Client: What surface of the target does this antibody Fv cover?

Consultant: A largely hydrophobic loop, the strand after it and a neighbouring patch bearing a lysine, on protein unc-13 homolog B-like from Deuterostomia. Every structure and binding outcome here is a computer prediction, not a measurement.

Client: The target is: MSLLCVRVKKAKLQGPPDKFNAYVTLKVQNVKSTTITVRGDQPCWEQDFMFEISRLDLGLIVEVWNKGLIWDTMLGTAWIPTQKHLPFRGGGPW

The starting antibody is: VH: QVQLVQSGAEVKKPGASVKLSCKASGYTFTDYFIHWVRQAPGQSLEWLGWIDAGTGSTQYSQKFQDRVTITRDTSARTSYMELSSLRSGDTAVYFCARNIDSEEEVALDYWGKGTLVTVSS VL: DIQMTQSPDSLAVSLGERATINCKSSQSLFHSDLNRNILAWYQQKPGQPPKVLIYWASTRASGVPDRFSASGSGTDFTLTISSLQAADVAVYYCHQLYSPTNTFGQGTKVEIK

This is the structural model for those sequences.
Amino acid sequence: MSLLCVRVKKAKLQGPPDKFNAYVTLKVQNVKSTTITVRGDQPCWEQDFMFEISRLDLGLIVEVWNKGLIWDTMLGTAWIPTQKHLPFRGGGPW
Amino acid sequence: QVQLVQSGAEVKKPGASVKLSCKASGYTFTDYFIHWVRQAPGQSLEWLGWIDAGTGSTQYSQKFQDRVTITRDTSARTSYMELSSLRSGDTAVYFCARNIDSEEEVALDYWGKGTLVTVSS
Amino acid sequence: DIQMTQSPDSLAVSLGERATINCKSSQSLFHSDLNRNILAWYQQKPGQPPKVLIYWASTRASGVPDRFSASGSGTDFTLTISSLQAADVAVYYCHQLYSPTNTFGQGTKVEIK
């Protein structure tokens, strides 16, 4: 068993600031954690997450979502190879 | 006044691709979704997908997800729909449409006049 | 994808009589947070794009005559034309927007008997 520590800092989103109410979802193995929602095109979450993992080679799936009235829409996604104590910084077009 | 102006008719051979355009005016383009819907002659409406014009996020029909790509150019206030690997069953009128109000994505209230795409061998 | 099934496929109604069109979804279209059913109805005349009649399952769009009404909840929805006019000869479609992957019903053709 290993600990994966993830810090979700901030992002810069492409588009009008009033279009965005964004959150981040982290998926590792069968576990999912989600940040709070933050308005604007430069959301700052500054949230820490800790996962107990059995496999370091499975990686981390990061998804940035925009909260909608009826459906949420995905703004970006990334797969990050798991390395102990990796910080995460969201940003740019993804 | 809200307008969606679509590109002209296309004639294509099987296996080719087509890219259609839908130019918007009379409203804030980035506040709304653009949907693409097709209709074969004498047949039902068929939803292809949408794009959030502000964020670029897309969703596609499962039937078409391998062949359809929807994009937009915010500076041109234009959405594009590209359909690849055309076959005779893709002969249809292709519509673009906008939702009612930016806060309520519950219906398609403004439609383009449609673009006829004919696929013939 | 949510399947949308309309009945009947076609309908012949005398002028001034009631026309009733049904639409059934393969799963509930009720959005609990909004307290709304996310379903729209459209009218399409030959050679024209569709025109919205109803949204939120029961709300008439601006400029739509009072003879058009709609009801339903969950999986069963109905569009009613209380007194059919010649201008109402068209194909009618239901459309679910509950899922990000939208679907239309197959359409119901309404004709004068």

What touches what?

Consultant: Numbering runs sequentially along each chain. Target Trp71 meets heavy-chain Phe33 and Trp50 and light-chain Pro100. Light-chain CDR1 covers target Leu69 and Ile70, and heavy-chain CDR2 reaches target Lys19 and Met74. Each variant builds on the reference, the best design so far.

Client: Would light-chain N102R strengthen binding?

Consultant: No, predicted binding is far weaker. Asn102, in CDR3, grazes target Trp71; with arginine, no reliable pose emerges. A long, charged side chain may not fit there.

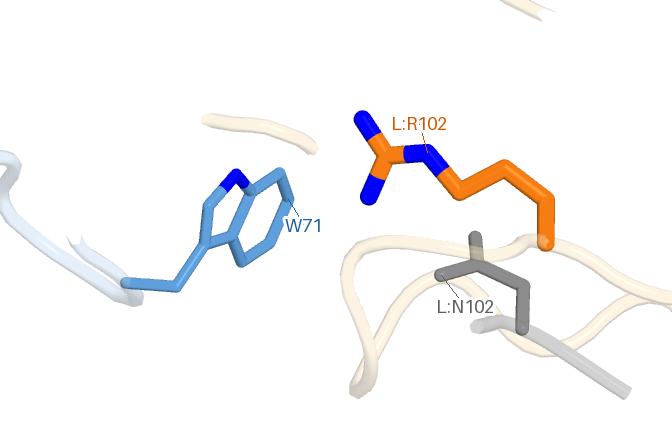
Light-chain N102R near target Trp71, with the old side chain gray, the new one orange and target residues blue. These views use one predicted model apiece and draw its polar contacts as dashes; the text follows the consensus of the predictions, so the two can differ.

Client: How does heavy-chain G54L stack up?

Consultant: Ahead in the predictions, so it becomes the reference. Gly54 only skims target residues 14 to 16 and Lys19, whereas leucine rests against Lys19, plausibly along its nonpolar stem. That lysine's salt bridge shifts from heavy-chain Asp52 to Asp31, and heavy-chain Thr55 loses its packing with target Lys19 and Phe20.

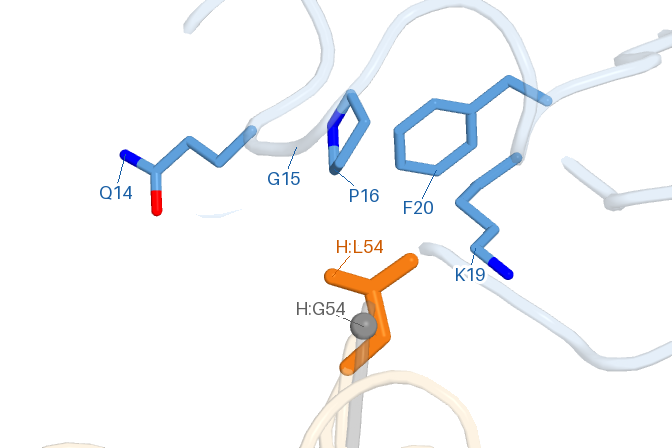
Heavy-chain G54L beside target Pro16, Lys19 and Phe20.

Client: Is heavy-chain L54N with light-chain T101V weaker or stronger?

Consultant: Weaker, by prediction. Polar asparagine gives up leucine's packing and only brushes target Pro16, Lys19 and Phe20. Light-chain position 101 has no lasting contact either way, so I suspect the lost leucine.

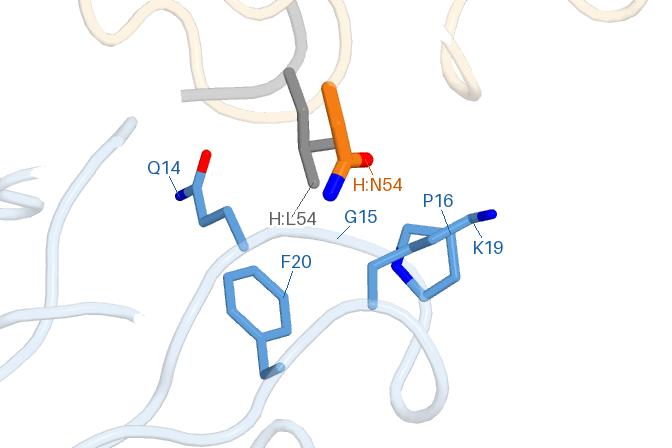
Heavy-chain L54N beside target Pro16, Lys19 and Phe20.

Client: Is heavy-chain E103D with light-chain Y98N a gain or a loss?

Consultant: A predicted wash. The shorter Asp103 loosens contact with target Leu69, but heavy-chain Asp101 now packs there and hydrogen-bonds to its backbone, perhaps compensating. Light-chain position 98 skims target Ile70 and Trp71 with either residue.

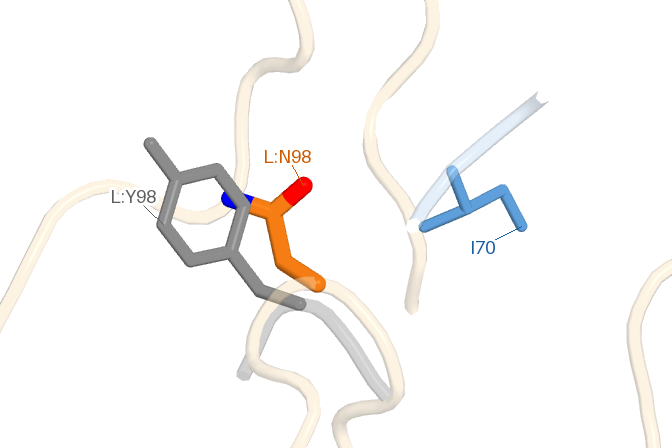
Light-chain Y98N near target Ile70.

Client: Is heavy-chain S102T with light-chain N102Q likely to hurt?

Consultant: No, it is predicted to help, and both changes enter the reference. Threonine adds a methyl group and a faint touch on target Leu69, glutamine grazes Trp71 as asparagine did, and heavy-chain Thr55 regains target Phe20. Neither change can be credited alone.

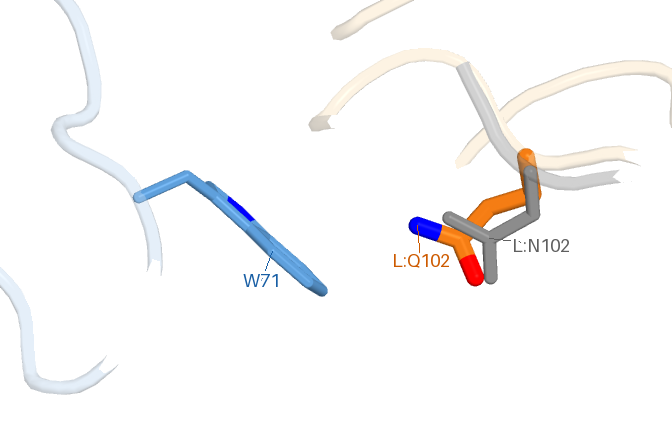
Light-chain N102Q near target Trp71.

Client: Heavy-chain D31Q with T102D: keep, cut or indifferent?

Consultant: Cut; predicted binding worsens. Neutral glutamine forfeits the salt bridge to target Lys19, a likely cost, while Asp102 brings a charge near oily Leu69. Heavy-chain Thr55 loses target Phe20, though light-chain Trp56 gains Ile70.

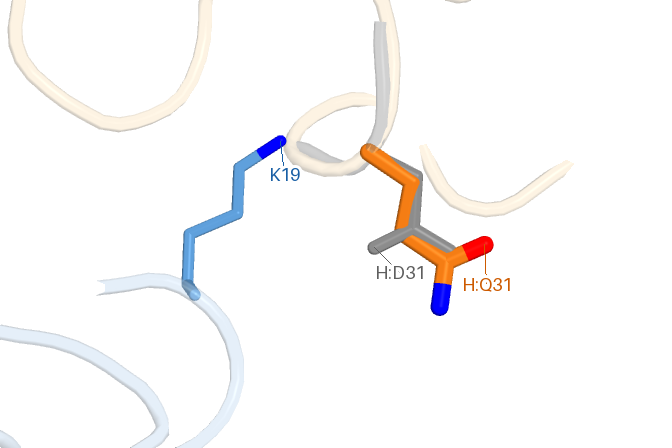
Heavy-chain D31Q near target Lys19.

Client: Would light-chain P100N make binding stronger?

Consultant: No, it is expected to weaken sharply. Both residues lie against target Trp71, so the contacts don't explain it. Proline may hold CDR3 in shape and give the indole a better nonpolar partner.

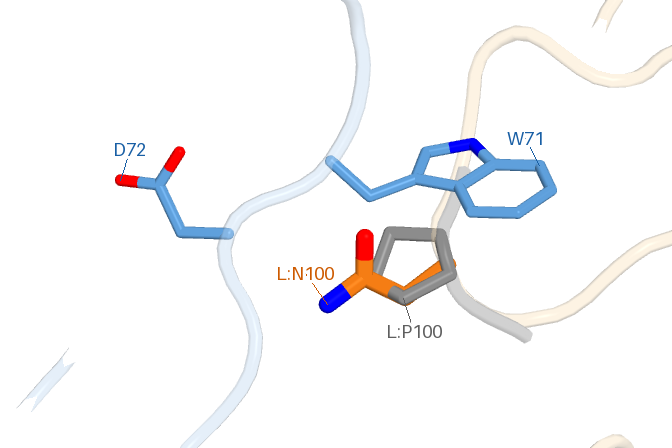
Light-chain P100N beside target Trp71 and Asp72.

Client: How does heavy-chain N99R with D101E compare?

Consultant: Roughly level in predicted binding. The longer side chains turn glancing contacts into packing, Arg99 on target Trp71 and Glu101 on Leu69 and Ile70. Light-chain His31 gains a hydrogen bond to the Ile70 backbone, while heavy-chain Trp50 loses target Thr73. The cost of burying charges may cancel the added contact.

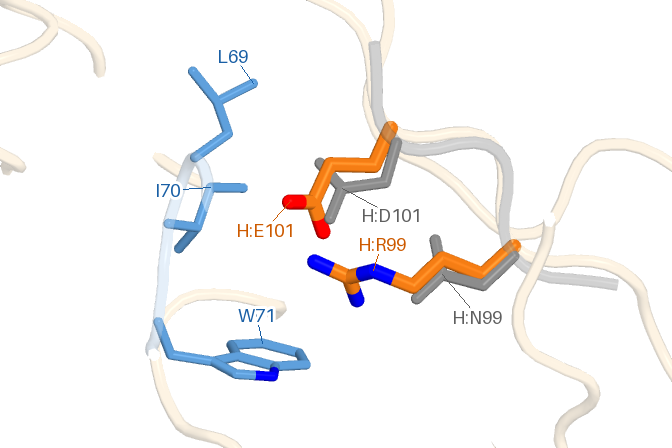
Heavy-chain D101E and N99R beside target Leu69, Ile70 and Trp71.

Client: Would heavy-chain S57Y bind weaker or stronger?

Consultant: Weaker, the prediction says. Serine hydrogen-bonds to the backbone of target Met74; tyrosine trades that for packing on Thr73 and Met74, and heavy-chain Thr55 loses target Phe20. A small hydroxyl seems to suit this strand better than a bulky ring.

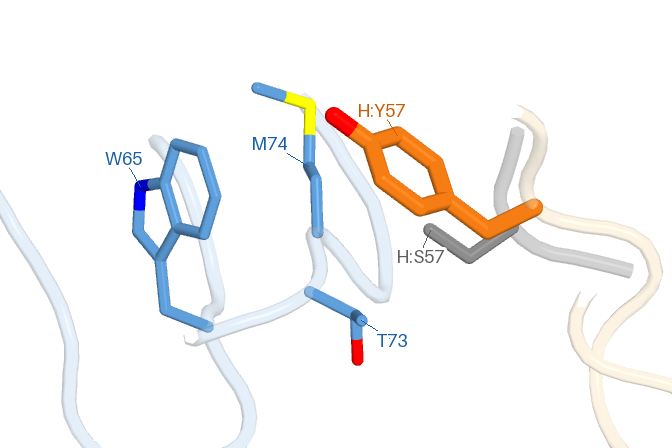
Heavy-chain S57Y beside target Trp65, Thr73 and Met74.

Client: Is light-chain Y98K a gain or a loss?

Consultant: Seemingly neither, as modelled. Lysine, like tyrosine, only skims target Ile70 and Trp71, though light-chain Trp56 picks up Ile70. This side chain appears to matter little.

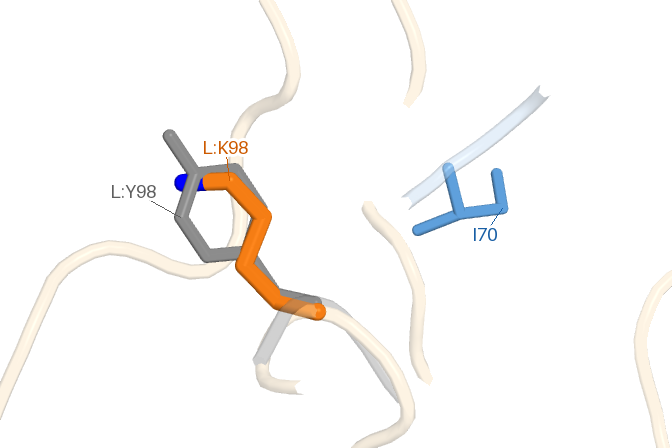
Light-chain Y98K near target Ile70.

Client: Does heavy-chain S57I with light-chain P100W hurt the interaction?

Consultant: Yes, heavily, by prediction. Isoleucine swaps the bond to target Met74 for packing on Leu75. Tryptophan keeps target Trp71, reaches Trp65 and hydrogen-bonds to the Asp72 backbone, but heavy-chain Trp50 and Thr55 lose target Thr73 and Phe20. The new contacts apparently cannot make up for the serine and proline.

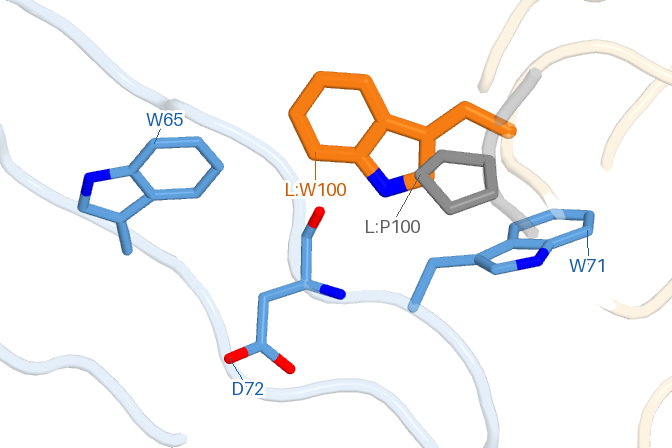
Light-chain P100W beside target Trp65, Trp71 and Asp72.

Client: What is your call on light-chain S99T?

Consultant: Indifferent; predicted binding is flat. Both residues scarcely reach target Trp71, so the extra methyl probably has little to cover.

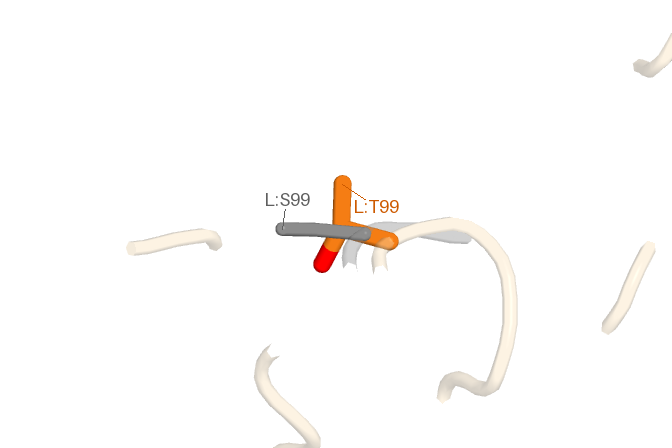
Light-chain S99T, with no target residue close enough to draw.

Client: Would heavy-chain L54N with light-chain S99A strengthen binding?

Consultant: No, it is predicted to weaken. Leu54 by now nestles against target Pro16, Lys19 and Phe20, which asparagine merely brushes. Ala99 grazes target Trp71 as serine does. Both L54N variants fall behind, which points to the leucine.

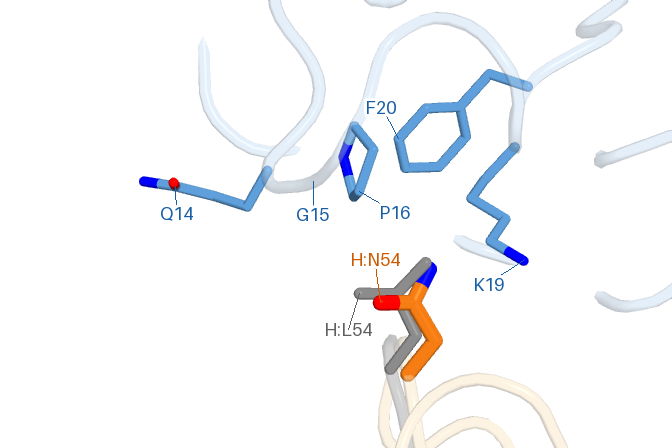
Heavy-chain L54N near target Pro16, Lys19 and Phe20.

Client: Where does heavy-chain L54W with light-chain P100I stand?

Consultant: Far behind in the predictions. Leucine's contacts with the target's Lys19 patch and proline's with Trp71 give way to a complex with no dependable pose. Tryptophan may be too large, but losing the proline could be enough by itself.

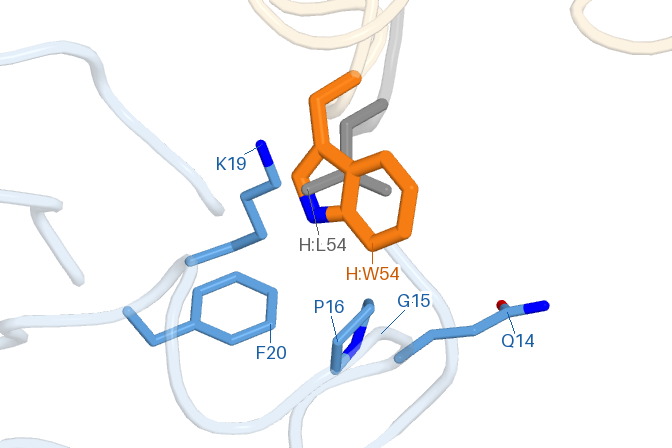
Heavy-chain L54W beside target Pro16, Lys19 and Phe20.

Client: Is heavy-chain D101M with light-chain I38V weaker or stronger?

Consultant: Stronger, as computed, and both changes join the reference. Asp101 only skims target Leu69 and Ile70, whereas methionine settles against Ile70 and Trp71. The smaller Val38 keeps isoleucine's contact with Ile70. A flexible, uncharged side chain plausibly suits this greasy loop, though the pairing leaves methionine's share uncertain.

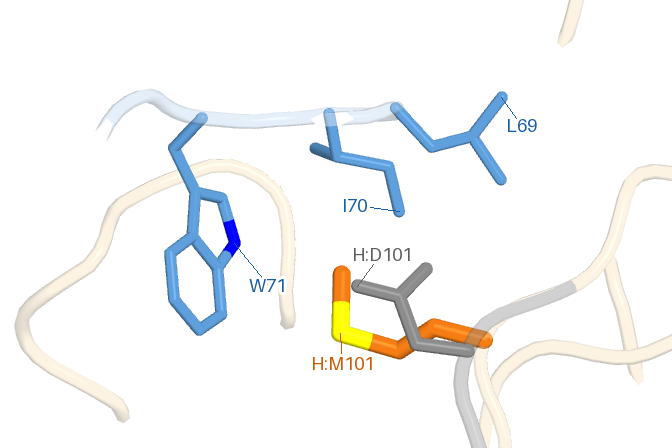
Heavy-chain D101M beside target Leu69, Ile70 and Trp71.

Client: Gain or loss for light-chain S99D?

Consultant: Neither, in the predictions. Aspartate, like serine, hardly meets target Trp71, so its charge probably stays in solvent.

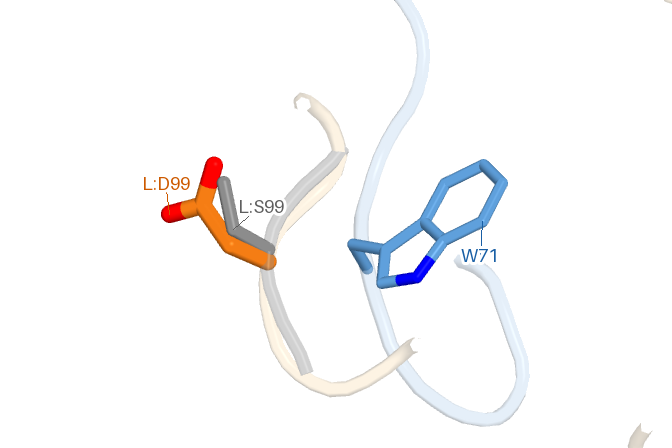
Light-chain S99D near target Trp71.

Client: Is heavy-chain A107Y likely to hurt?

Consultant: No, predicted binding stays about the same. Neither alanine nor tyrosine at this CDR3 position keeps contact with the target, so the ring seems to add nothing.

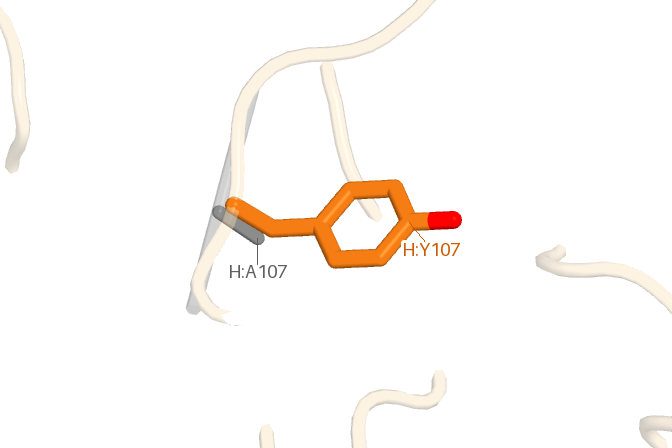
Heavy-chain A107Y, with no target residue close enough to draw.

Client: Which design is best overall?

Consultant: The one carrying heavy-chain G54L, D101M and S102T with light-chain I38V and N102Q. It is predicted to bind far better than the start, with a confidently modelled interface.

Its sequence is: VH: QVQLVQSGAEVKKPGASVKLSCKASGYTFTDYFIHWVRQAPGQSLEWLGWIDALTGSTQYSQKFQDRVTITRDTSARTSYMELSSLRSGDTAVYFCARNIMTEEEVALDYWGKGTLVTVSS VL: DIQMTQSPDSLAVSLGERATINCKSSQSLFHSDLNRNVLAWYQQKPGQPPKVLIYWASTRASGVPDRFSASGSGTDFTLTISSLQAADVAVYYCHQLYSPTQTFGQGTKVEIK

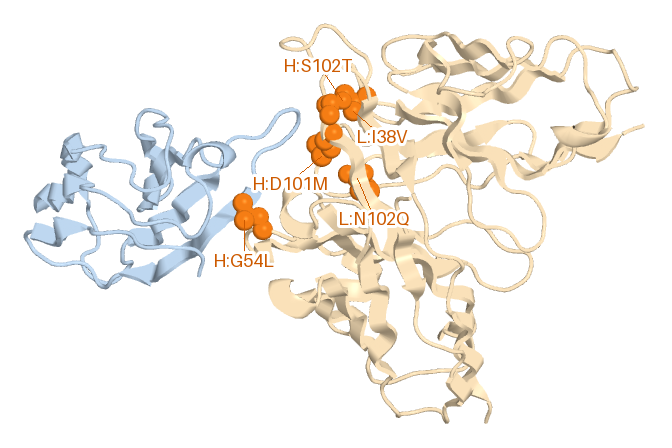
The final complex, with the target pale blue, the binder pale orange and side chains that differ from the start as orange spheres.

Client: What does this target want from a binder?

Consultant: The predictions favor nonpolar cover for its loop. Target Trp71 takes heavy-chain Phe33, Trp50 and Met101 and light-chain Pro100, plus a backbone hydrogen bond with light-chain Leu97. Target Ile70 takes heavy-chain Met101 and Val106 and light-chain His31, Val38 and Trp56, while target Leu69 takes light-chain Leu34.

On the heavy chain, they also favor a medium-sized hydrophobic residue at 54 against target Pro16 and Lys19, an acid at 31 to pair with that lysine, and a small hydrogen-bonding serine at 57 for the Met74 backbone.

They disfavor replacing light-chain Pro100, arginine at light-chain 102, bulk at heavy-chain 57 and, probably, asparagine at heavy-chain 54. The changes tried at light-chain 98 and 99 and heavy-chain 107 offer little, and extra contact alone does not ensure better predicted binding.